Researcher: The target is an ABM domain-containing protein, with this sequence: MSQTNAIILRIKADRAKEFERLFKKHQYQNWQKHHAKGGMLAASLTRVAYGVEEEDAKQGGYVNYIVFAKLTNQRAHDAHDNDPDFRAWDEMAEQFQTEGPSVWGGRTILEIG

The starting minibinder is: MSLEELEREFGEIERKFRKIKKQYRRYKKNGGSGNSDELLAIVKEFRKEVIELYKKFKAEDLKADQRYMLKNLRFWIKEMKDWEEELERNR

The predicted pose of the binder on its target:
């Protein structure tokens, strides 16, 4: 049964462009690798443009990003999260964050696509 | 200590952190007036609790989907350190 992960990252506004470039250079390639292996069914990085928290983000000097990932099963999730390439990215990416991530995950019950 | 027990402690600490953060935000909205000495004492004591829990989590072999808890504990410690410094300046 597939799993859905949703994560909110809060990234220093003055470093958001650099974060996006490095995400594309490193984590996006990690996603492509796991997608090619069949474990990562879908993934996306979205820079938030609107929402209830956007005034707080402006005042706090950060930009919200939505990370969405769909994984085939728990084994695929563990394979991605234990991958040294991901762990290196996760550690490097911490410098851009203004606070810890908000993390949700669960089994996918319904979907189209 | 079992991983289930550590996760329960994390939930309790997260709830306390949200309450204290609300107190700090109220203090900031009021221009730093009020009981800064009392709030400073609360923050200092709570940061010690969070550090102790962080050490317990760090000593465990966490599963991949548990590592975000360790990261959040680290951020909360840093956040509260910043609050302490501001509260000290306003004494």
């Amino acid at each position: 049964m597939s799993q859905t992960n949703a994560i909110i990252l809060r990234i220093k506004a003055d470093r958001a462009k650099e974060f996006e470039r490095l995400f594309k250079k490193h984590q996006y390639q990690n996603w492509q690798k796991h997608h090619a292996k069949g474990g990562m069914l879908a993934a996306s990085l979205t820079r938030v443009a609107y929402g209830v928290e956007e005034e707080d983000a402006k005042q706090g000097g950060y930009v919200n990003y939505i990370v969405f990932a769909k994984l085939t099963n728990q084994r695929a999730h563990d394979a991605h999260d234990n991958d040294p390439d991901f762990r290196a990215w996760d550690e490097m990416a911490e410098q851009f964050q203004t606070e810890g991530p908000s993390v949700w995950g669960g089994r996918t019950i319904l979907e189209i696509g | 200590m079992s991983l289930e027990e550590l996760e329960r402690e994390f939930g309790e600490i997260e709830r306390k952190f949200r309450k204290i953060k609300k107190q700090y935000r109220r203090y900031k909205k009021n221009g730093g007036s009020g009981n800064s000495d009392e709030l400073l004492a609360i923050v200092k004591e709570f940061r010690k609790e969070v550090i102790e829990l962080y050490k317990k989590f760090k000593a465990e072999d966490l599963k991949a989907d548990q590592r975000y808890m360790l990261k959040n504990l680290r951020f909360w410690i840093k956040e509260m350190k910043d609050w302490e410094e501001e509260l000290e300046r306003n004494r």

Modeller: All structures and outcomes here are computed, with each verdict resting on a predicted interface score and not on an experiment.

Researcher: The first mutant puts tyrosine in place of both Phe17 and Arg25, in the binder's helix 1. Neither old residue keeps hold of the target. What happens?

Modeller: It is superior by the score and becomes the running best. Tyr25 rests against the target's Gln59 and Gly60, Tyr17 grazes its Glu99, and binder Arg18 gains a salt bridge to that glutamate. Engaging helix 1 probably helps, though neither swap can be credited alone.

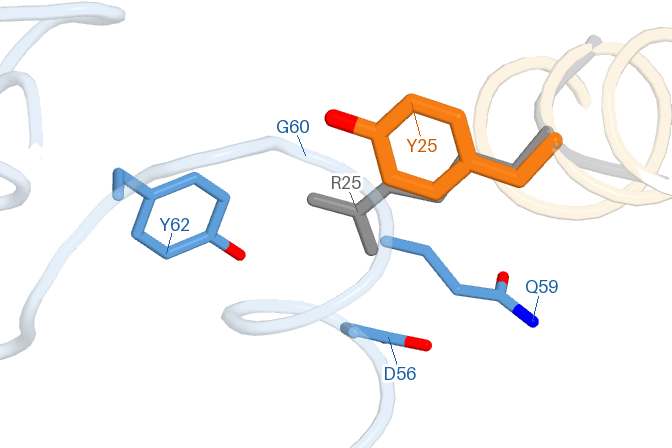
Tyrosine (orange) in place of Arg25 (gray), with the old binder overlaid on the new pose and target Asp56, Gln59, Gly60 and Tyr62 in blue. In every panel, a dashed line is a polar contact in that particular model; a bond that most other predictions lack is treated as absent in the text.

Researcher: What about asparagine in place of Asp65, histidine in place of Arg67 and leucine in place of Tyr68, all in helix 3? Asp65 skims the target's Gln74, His77 and Asp81, Arg67 hydrogen-bonds to its Asn82 near Arg87, and Tyr68 leans on its Val103.

Modeller: That is predicted to be very damaging. The binder has no reliable placement, so contacts cannot show which swap is responsible.

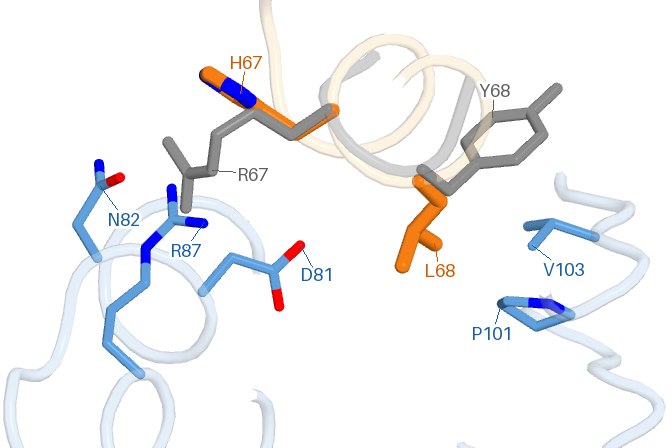
Leucine in place of Tyr68 and histidine in place of Arg67, with target Asn82, Arg87 and Val103.

Researcher: Take glutamine in place of Lys28 in helix 1, alanine in place of Glu60 in a loop, and serine in place of Asp65. Only Asp65 touches the target, lightly.

Modeller: The set is predicted to be advantageous and is carried forward. Gln28 brushes the target's Gln59, and Ser65 its His77 and Asp81. Binder Lys71 gains a hydrogen bond to the backbone of target Asp90 but loses its salt bridge to Glu94. Removing a negative charge beside Asp81 may contribute.

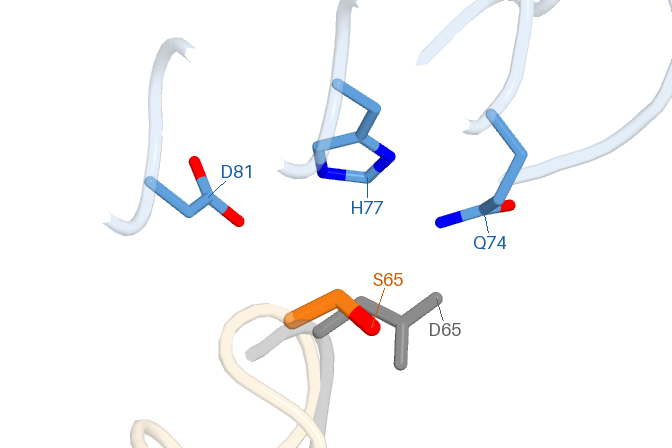
Serine in place of Asp65, with target Gln74, His77 and Asp81.

Researcher: And arginine in place of Tyr25, with valine in place of Asn72 in helix 3? Tyr25 covers the target's Asp56, Gln59 and Gly60, while Asn72 meets its Gly100 and hydrogen-bonds to its Pro101 backbone.

Modeller: By the score, this is far inferior. Arg25 finds no lasting partner, and Val72 sits against target Gly100 and Pro101 with a side chain that cannot hydrogen-bond. Binder Arg18 also disengages. Both the ring and the amide may be missed.

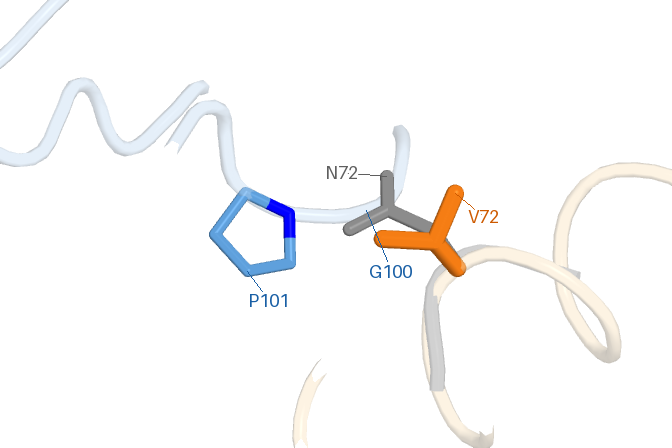
Valine in place of Asn72, with target Gly100 and Pro101.

Researcher: Consider histidine in place of Arg18, arginine in place of Lys21 and asparagine in place of Ala64. In helix 1, Arg18 and Lys21 pair with the target's Glu99 and hydrogen-bond to its Ser102 and Tyr62, respectively. Ala64, in helix 3, touches its Asp81.

Modeller: Together they are predicted to be severely damaging. No dependable complex emerges, so disruption around Glu99 is only a guess.

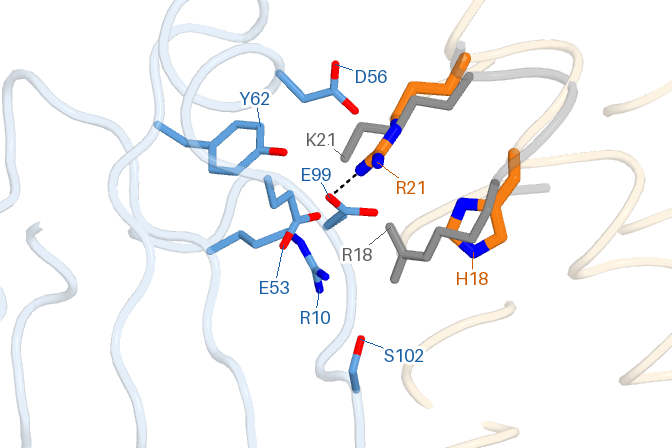
Arginine in place of Lys21 and histidine in place of Arg18, with target Tyr62, Glu99 and Ser102.

Researcher: How does alanine in place of Glu14, in helix 1, fare with proline in place of Tyr68? Glu14 just reaches the target's Ser102, and Tyr68 lies against its Pro101 and Val103.

Modeller: The mutant is far inferior by the score. Ala14 makes no stable contact, Pro68 retains only Val103, and binder Arg18 loses its partners. Proline lacks both tyrosine's broad face and a backbone NH, so it may reduce packing and distort helix 3.

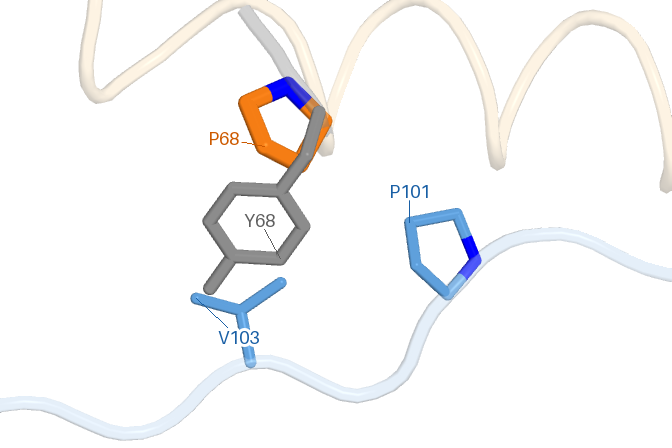
Proline in place of Tyr68, with target Pro101 and Val103.

Researcher: Next is tyrosine in place of Arg18 and asparagine in place of Tyr25. Arg18 engages the target's Glu99 and Ser102, and Tyr25 the target helix around Gln59.

Modeller: The pair is predicted to be highly damaging. Neither new residue holds on to the target, and binder Lys21 lets go of target Tyr62, suggesting that helix 1 loses much of its grip.

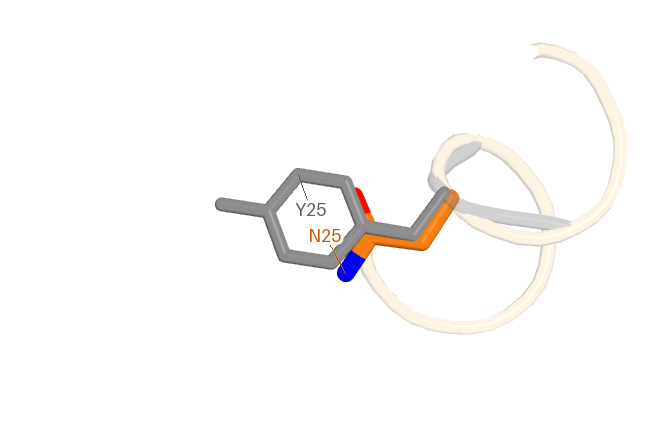
Asparagine in place of Tyr25, with the old binder overlaid on the new pose and no target residue near enough to draw.

Researcher: Suppose tyrosine in place of Arg18 comes with alanine in place of Ser65, which lightly touches the target's His77 and Asp81.

Modeller: This too is far inferior by the score. Both new residues lack lasting contacts, and binder Lys21, Lys22 and Tyr25 each give up some of theirs. Tyr18 is the shared suspect, perhaps for its bulk, but it is not tested alone.

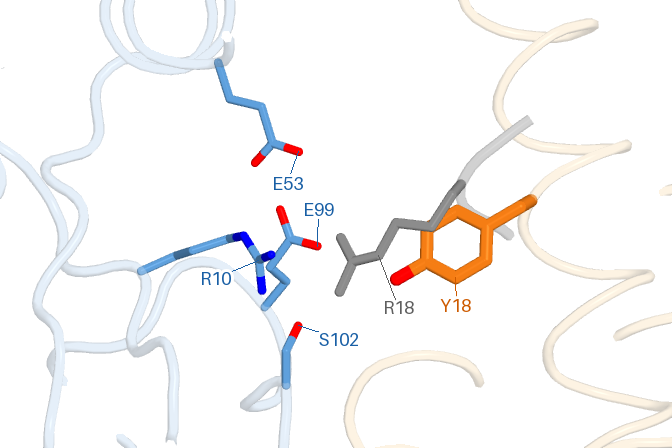
Tyrosine in place of Arg18, with target Arg10, Glu53, Glu99 and Ser102.

Researcher: What of leucine in place of Tyr25, asparagine in place of Gln28 and methionine in place of Phe75? Tyr25 and Gln28 meet the target around Gln59. Phe75, in helix 3, spreads over its Glu94 and its loop from Gln97 to Gly100.

Modeller: The score rates this inferior to the running best. Leu25 only skims the target helix, Asn28 falls out of contact, and Met75 misses target Thr98 and Gly100. Binder Tyr17 gains a hydrogen bond to target Glu99, while Lys21 loses target Tyr62. Flat rings probably cover these surfaces better than aliphatic chains do.

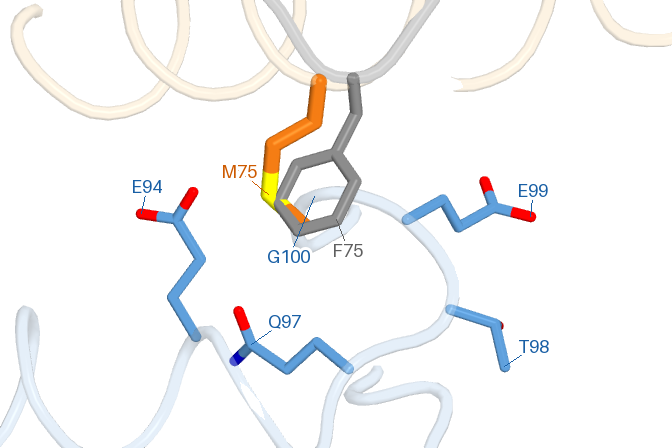
Methionine in place of Phe75, with target Glu94 and Gln97 through Gly100.

Researcher: Now take phenylalanine in place of Tyr68 and arginine in place of Lys71, in helix 3. Tyr68 contacts the target's Pro101 and Val103, while Lys71 bonds with its Asp90 and rests on its Glu94.

Modeller: These swaps are predicted to be damaging. Yet Phe68 keeps the same neighbours, and Arg71 holds Asp90 while adding a salt bridge to Glu94. The contacts do not explain the decline.

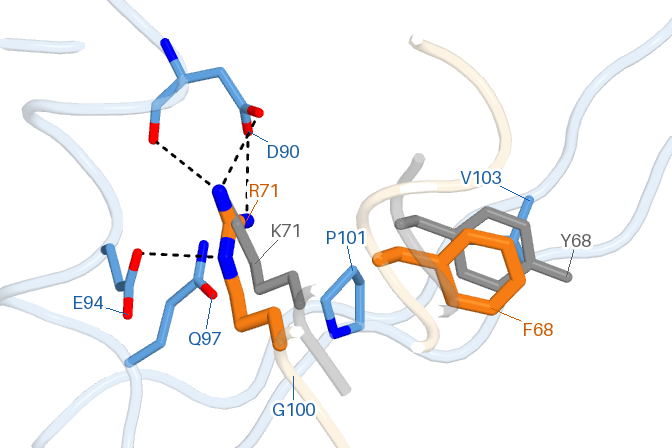
Arginine in place of Lys71 and phenylalanine in place of Tyr68, with target Asp90, Glu94, Pro101 and Val103.

Researcher: And asparagine in place of Lys29, methionine in place of Tyr68 and histidine in place of Phe75? Lys29, in helix 1, forms a salt bridge with the target's Glu55, and the rings lie along its stretch from Glu94 to Val103.

Modeller: That mutant is far inferior by the score, with no trustworthy docked arrangement. Giving up a charge pair and changing both rings may remove too much at once.

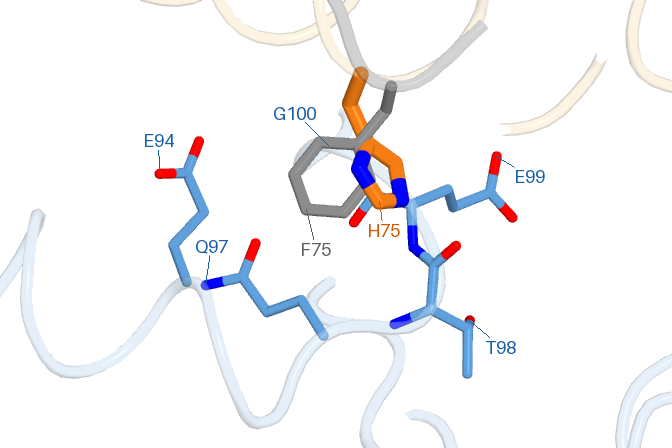
Histidine in place of Phe75, with target Glu94 and Gln97 through Gly100.

Researcher: Another has tryptophan in place of Lys21, arginine in place of Lys22 and glutamine in place of Ala64. Lys21 holds the target's Tyr62 and Glu99, Lys22 pairs with its Asp56, and Ala64 abuts its Asp81.

Modeller: The combination is predicted to be very damaging, and the binder's position becomes uncertain. Tryptophan cannot supply lysine's salt bridge, which may matter, but the other swaps could contribute.

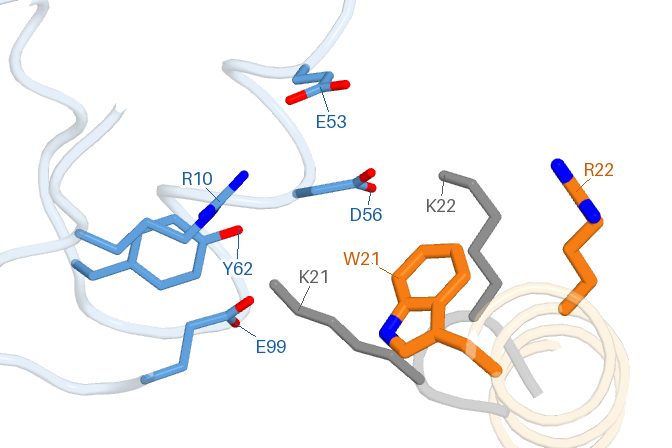
Tryptophan in place of Lys21 and arginine in place of Lys22, with target Asp56, Tyr62 and Glu99.

Researcher: What follows from glycine in place of Glu14, glutamate in place of Lys21 and arginine in place of Tyr68? Their target partners include Ser102, Glu99 and Val103, respectively.

Modeller: By the score it is far inferior, and no convincing complex forms. Plausibly Glu21 repels target Glu99, glycine loosens helix 1, and arginine suits the nonpolar patch poorly, though these effects cannot be separated.

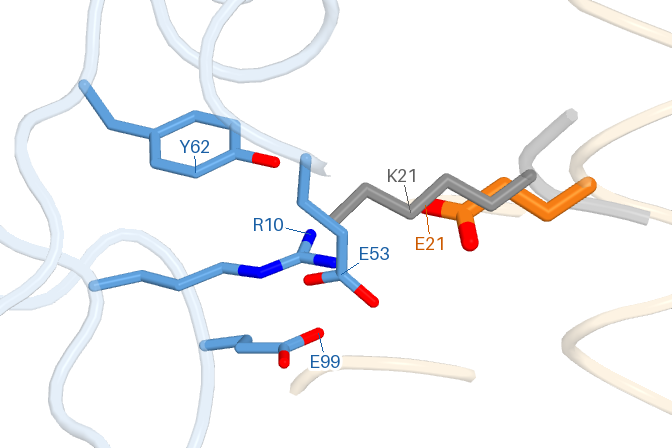
Glutamate in place of Lys21, with target Arg10, Glu53, Tyr62 and Glu99.

Researcher: How about proline in place of Ala64 and lysine in place of Arg89, at opposite ends of helix 3? Ala64 touches the target's Asp81, and Arg89 has no regular partner.

Modeller: The pair is predicted to be tolerated, scoring about level, so the running best stays. Pro64 meets target Asn82, Lys89 remains free, and binder Tyr17 hydrogen-bonds to target Glu99. Proline probably fits because a helix's first turn does not need its backbone NH.

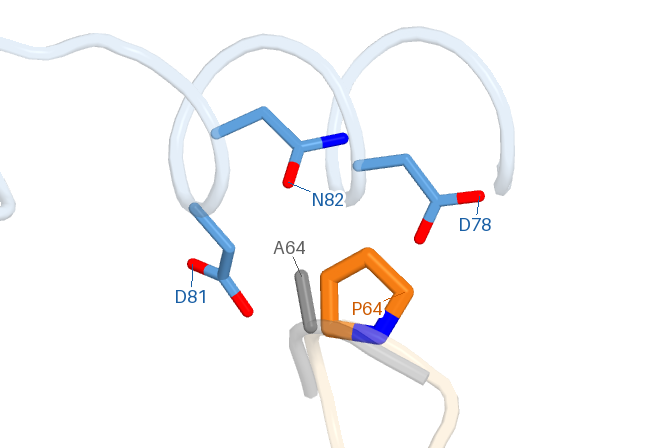
Proline in place of Ala64, with target Asp78, Asp81 and Asn82.

Researcher: Consider lysine in place of Arg18 and tyrosine in place of Phe75. Arg18 bonds to the target's Glu99 and Ser102, and Phe75 covers its Glu94 and the adjoining loop.

Modeller: Although conservative, the swaps are predicted to be severely damaging. With no reliable placement, the cause is open. The added hydroxyl might crowd the loop, or lysine might fit poorly.

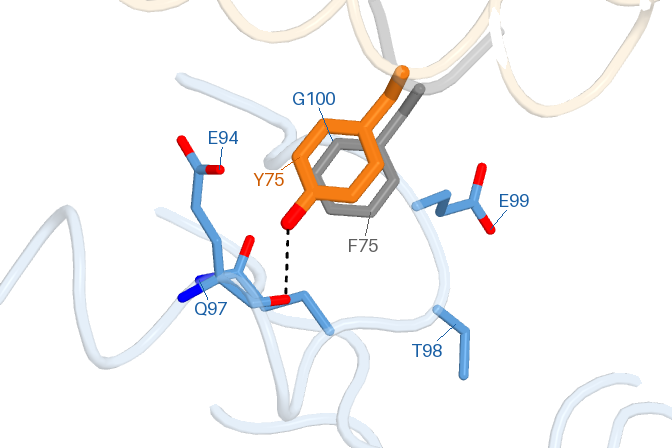
Tyrosine in place of Phe75, with target Glu94 and Gln97 through Gly100.

Researcher: Next comes valine in place of Phe57 in helix 2, with valine in place of Ile77 and asparagine in place of Glu79 in helix 3. None of the old residues consistently touches the target.

Modeller: This is superior by the score and becomes the running best. Asn79 hydrogen-bonds to the backbone of target Thr98, while the valines stay off the interface. That bond, and less negative charge near an acidic loop, may help, as might altered packing within the binder.

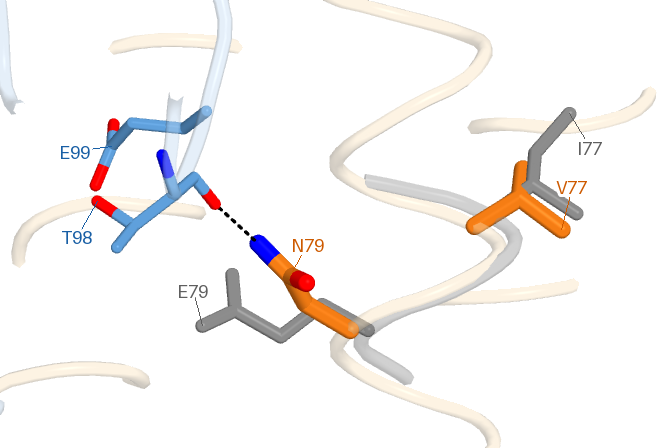
Asparagine in place of Glu79 and valine in place of Ile77, with target Thr98 and Glu99.

Researcher: And glutamine in place of Arg18, proline in place of Ala64 and glutamine in place of Glu84? Arg18 engages the target's Glu99 and Ser102, Ala64 its Asp81, and Glu84, in helix 3, nothing lasting.

Modeller: They are predicted to be tolerated, with about the same score, and are not kept. Gln18 merely grazes Glu99, and Pro64 sits against target Asp78 and Asn82. Arg18's salt bridge therefore seems dispensable here, so its loss alone may not explain the earlier declines.

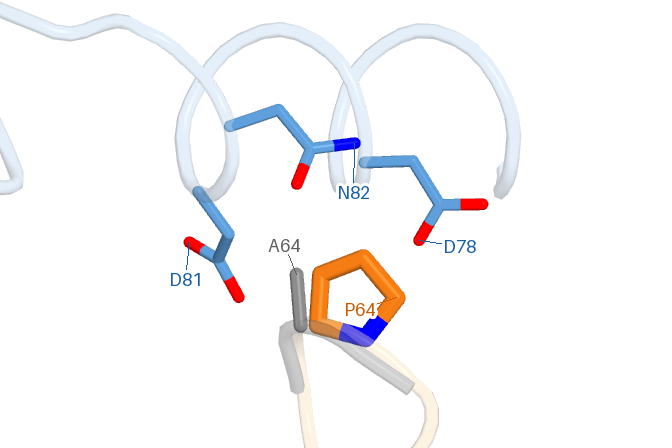
Proline in place of Ala64, shown with the target's Asp78, Asp81 and Asn82.

Researcher: What about arginine in place of Lys22, aspartate in place of Asn35 in a loop, and leucine in place of Phe46 in helix 2? Only Lys22 contacts the target, through its salt bridge to Asp56.

Modeller: This set is also predicted to be tolerated, leaving the running best unchanged. Arg22 only brushes Asp56 and the others stay clear, which suggests that this salt bridge is not essential.

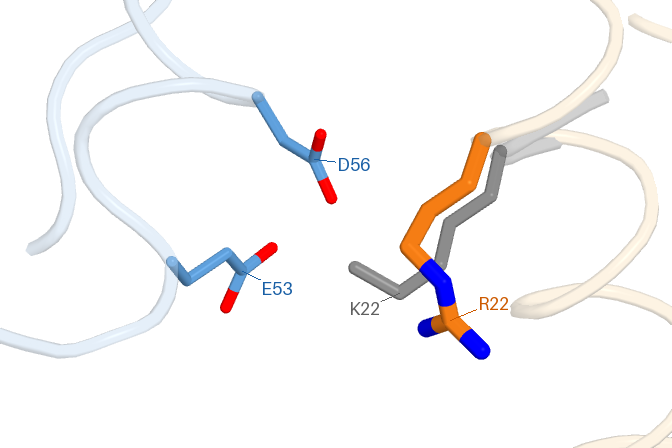
Arginine in place of Lys22, with target Glu53 and Asp56.

Researcher: Which design is best overall?

Modeller: The one carrying Tyr17, Tyr25, Gln28, Val57, Ala60, Ser65, Val77 and Asn79. It is far superior to the start by the score, and its interface is confidently predicted: MSLEELEREFGEIERKYRKIKKQYYRYQKNGGSGNSDELLAIVKEFRKEVIELYKKVKAADLKASQRYMLKNLRFWVKNMKDWEEELERNR

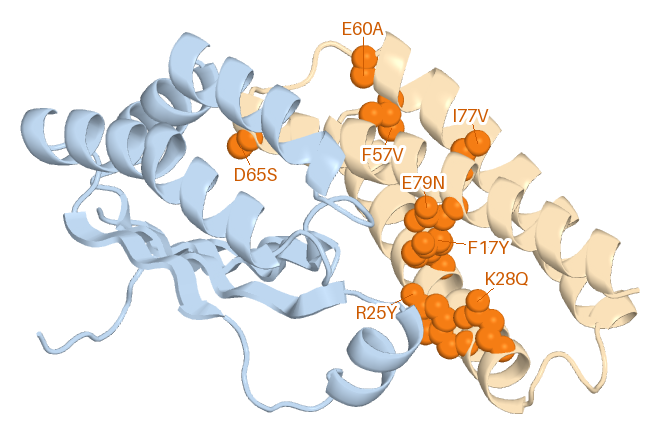
The whole final complex, with the target pale blue, the binder pale orange and side chains that differ from the start as orange spheres.

Researcher: What does this target want from a binder?

Modeller: The predictions favor two helices presenting aromatic rings and positive charges to a largely acidic surface. On helix 1, that means tyrosine at 25 against the target's Gln59 and Gly60, and lysine at 21 reaching its Tyr62 and Glu99. Binder Arg18, Lys22 and Lys29 add salt bridges, though the first two appear replaceable by glutamine and arginine, respectively.

On helix 3, they favor tyrosine at 68 on the target's Val103, phenylalanine at 75 across its Gln97 to Gly100 loop, and asparagines at 72 and 79 bonding to its exposed backbone. Binder Lys71 and Arg74 pair with target Asp90 and Glu94, and small neutral residues at 64 and 65 suit the area near target Asp81.

They disfavor mutants that replace those rings or Lys21, even with similar residues, or that put tyrosine at 18 or proline at 68, although proline at 64 is tolerated. Since every mutant combines swaps, each single-position preference remains an inference.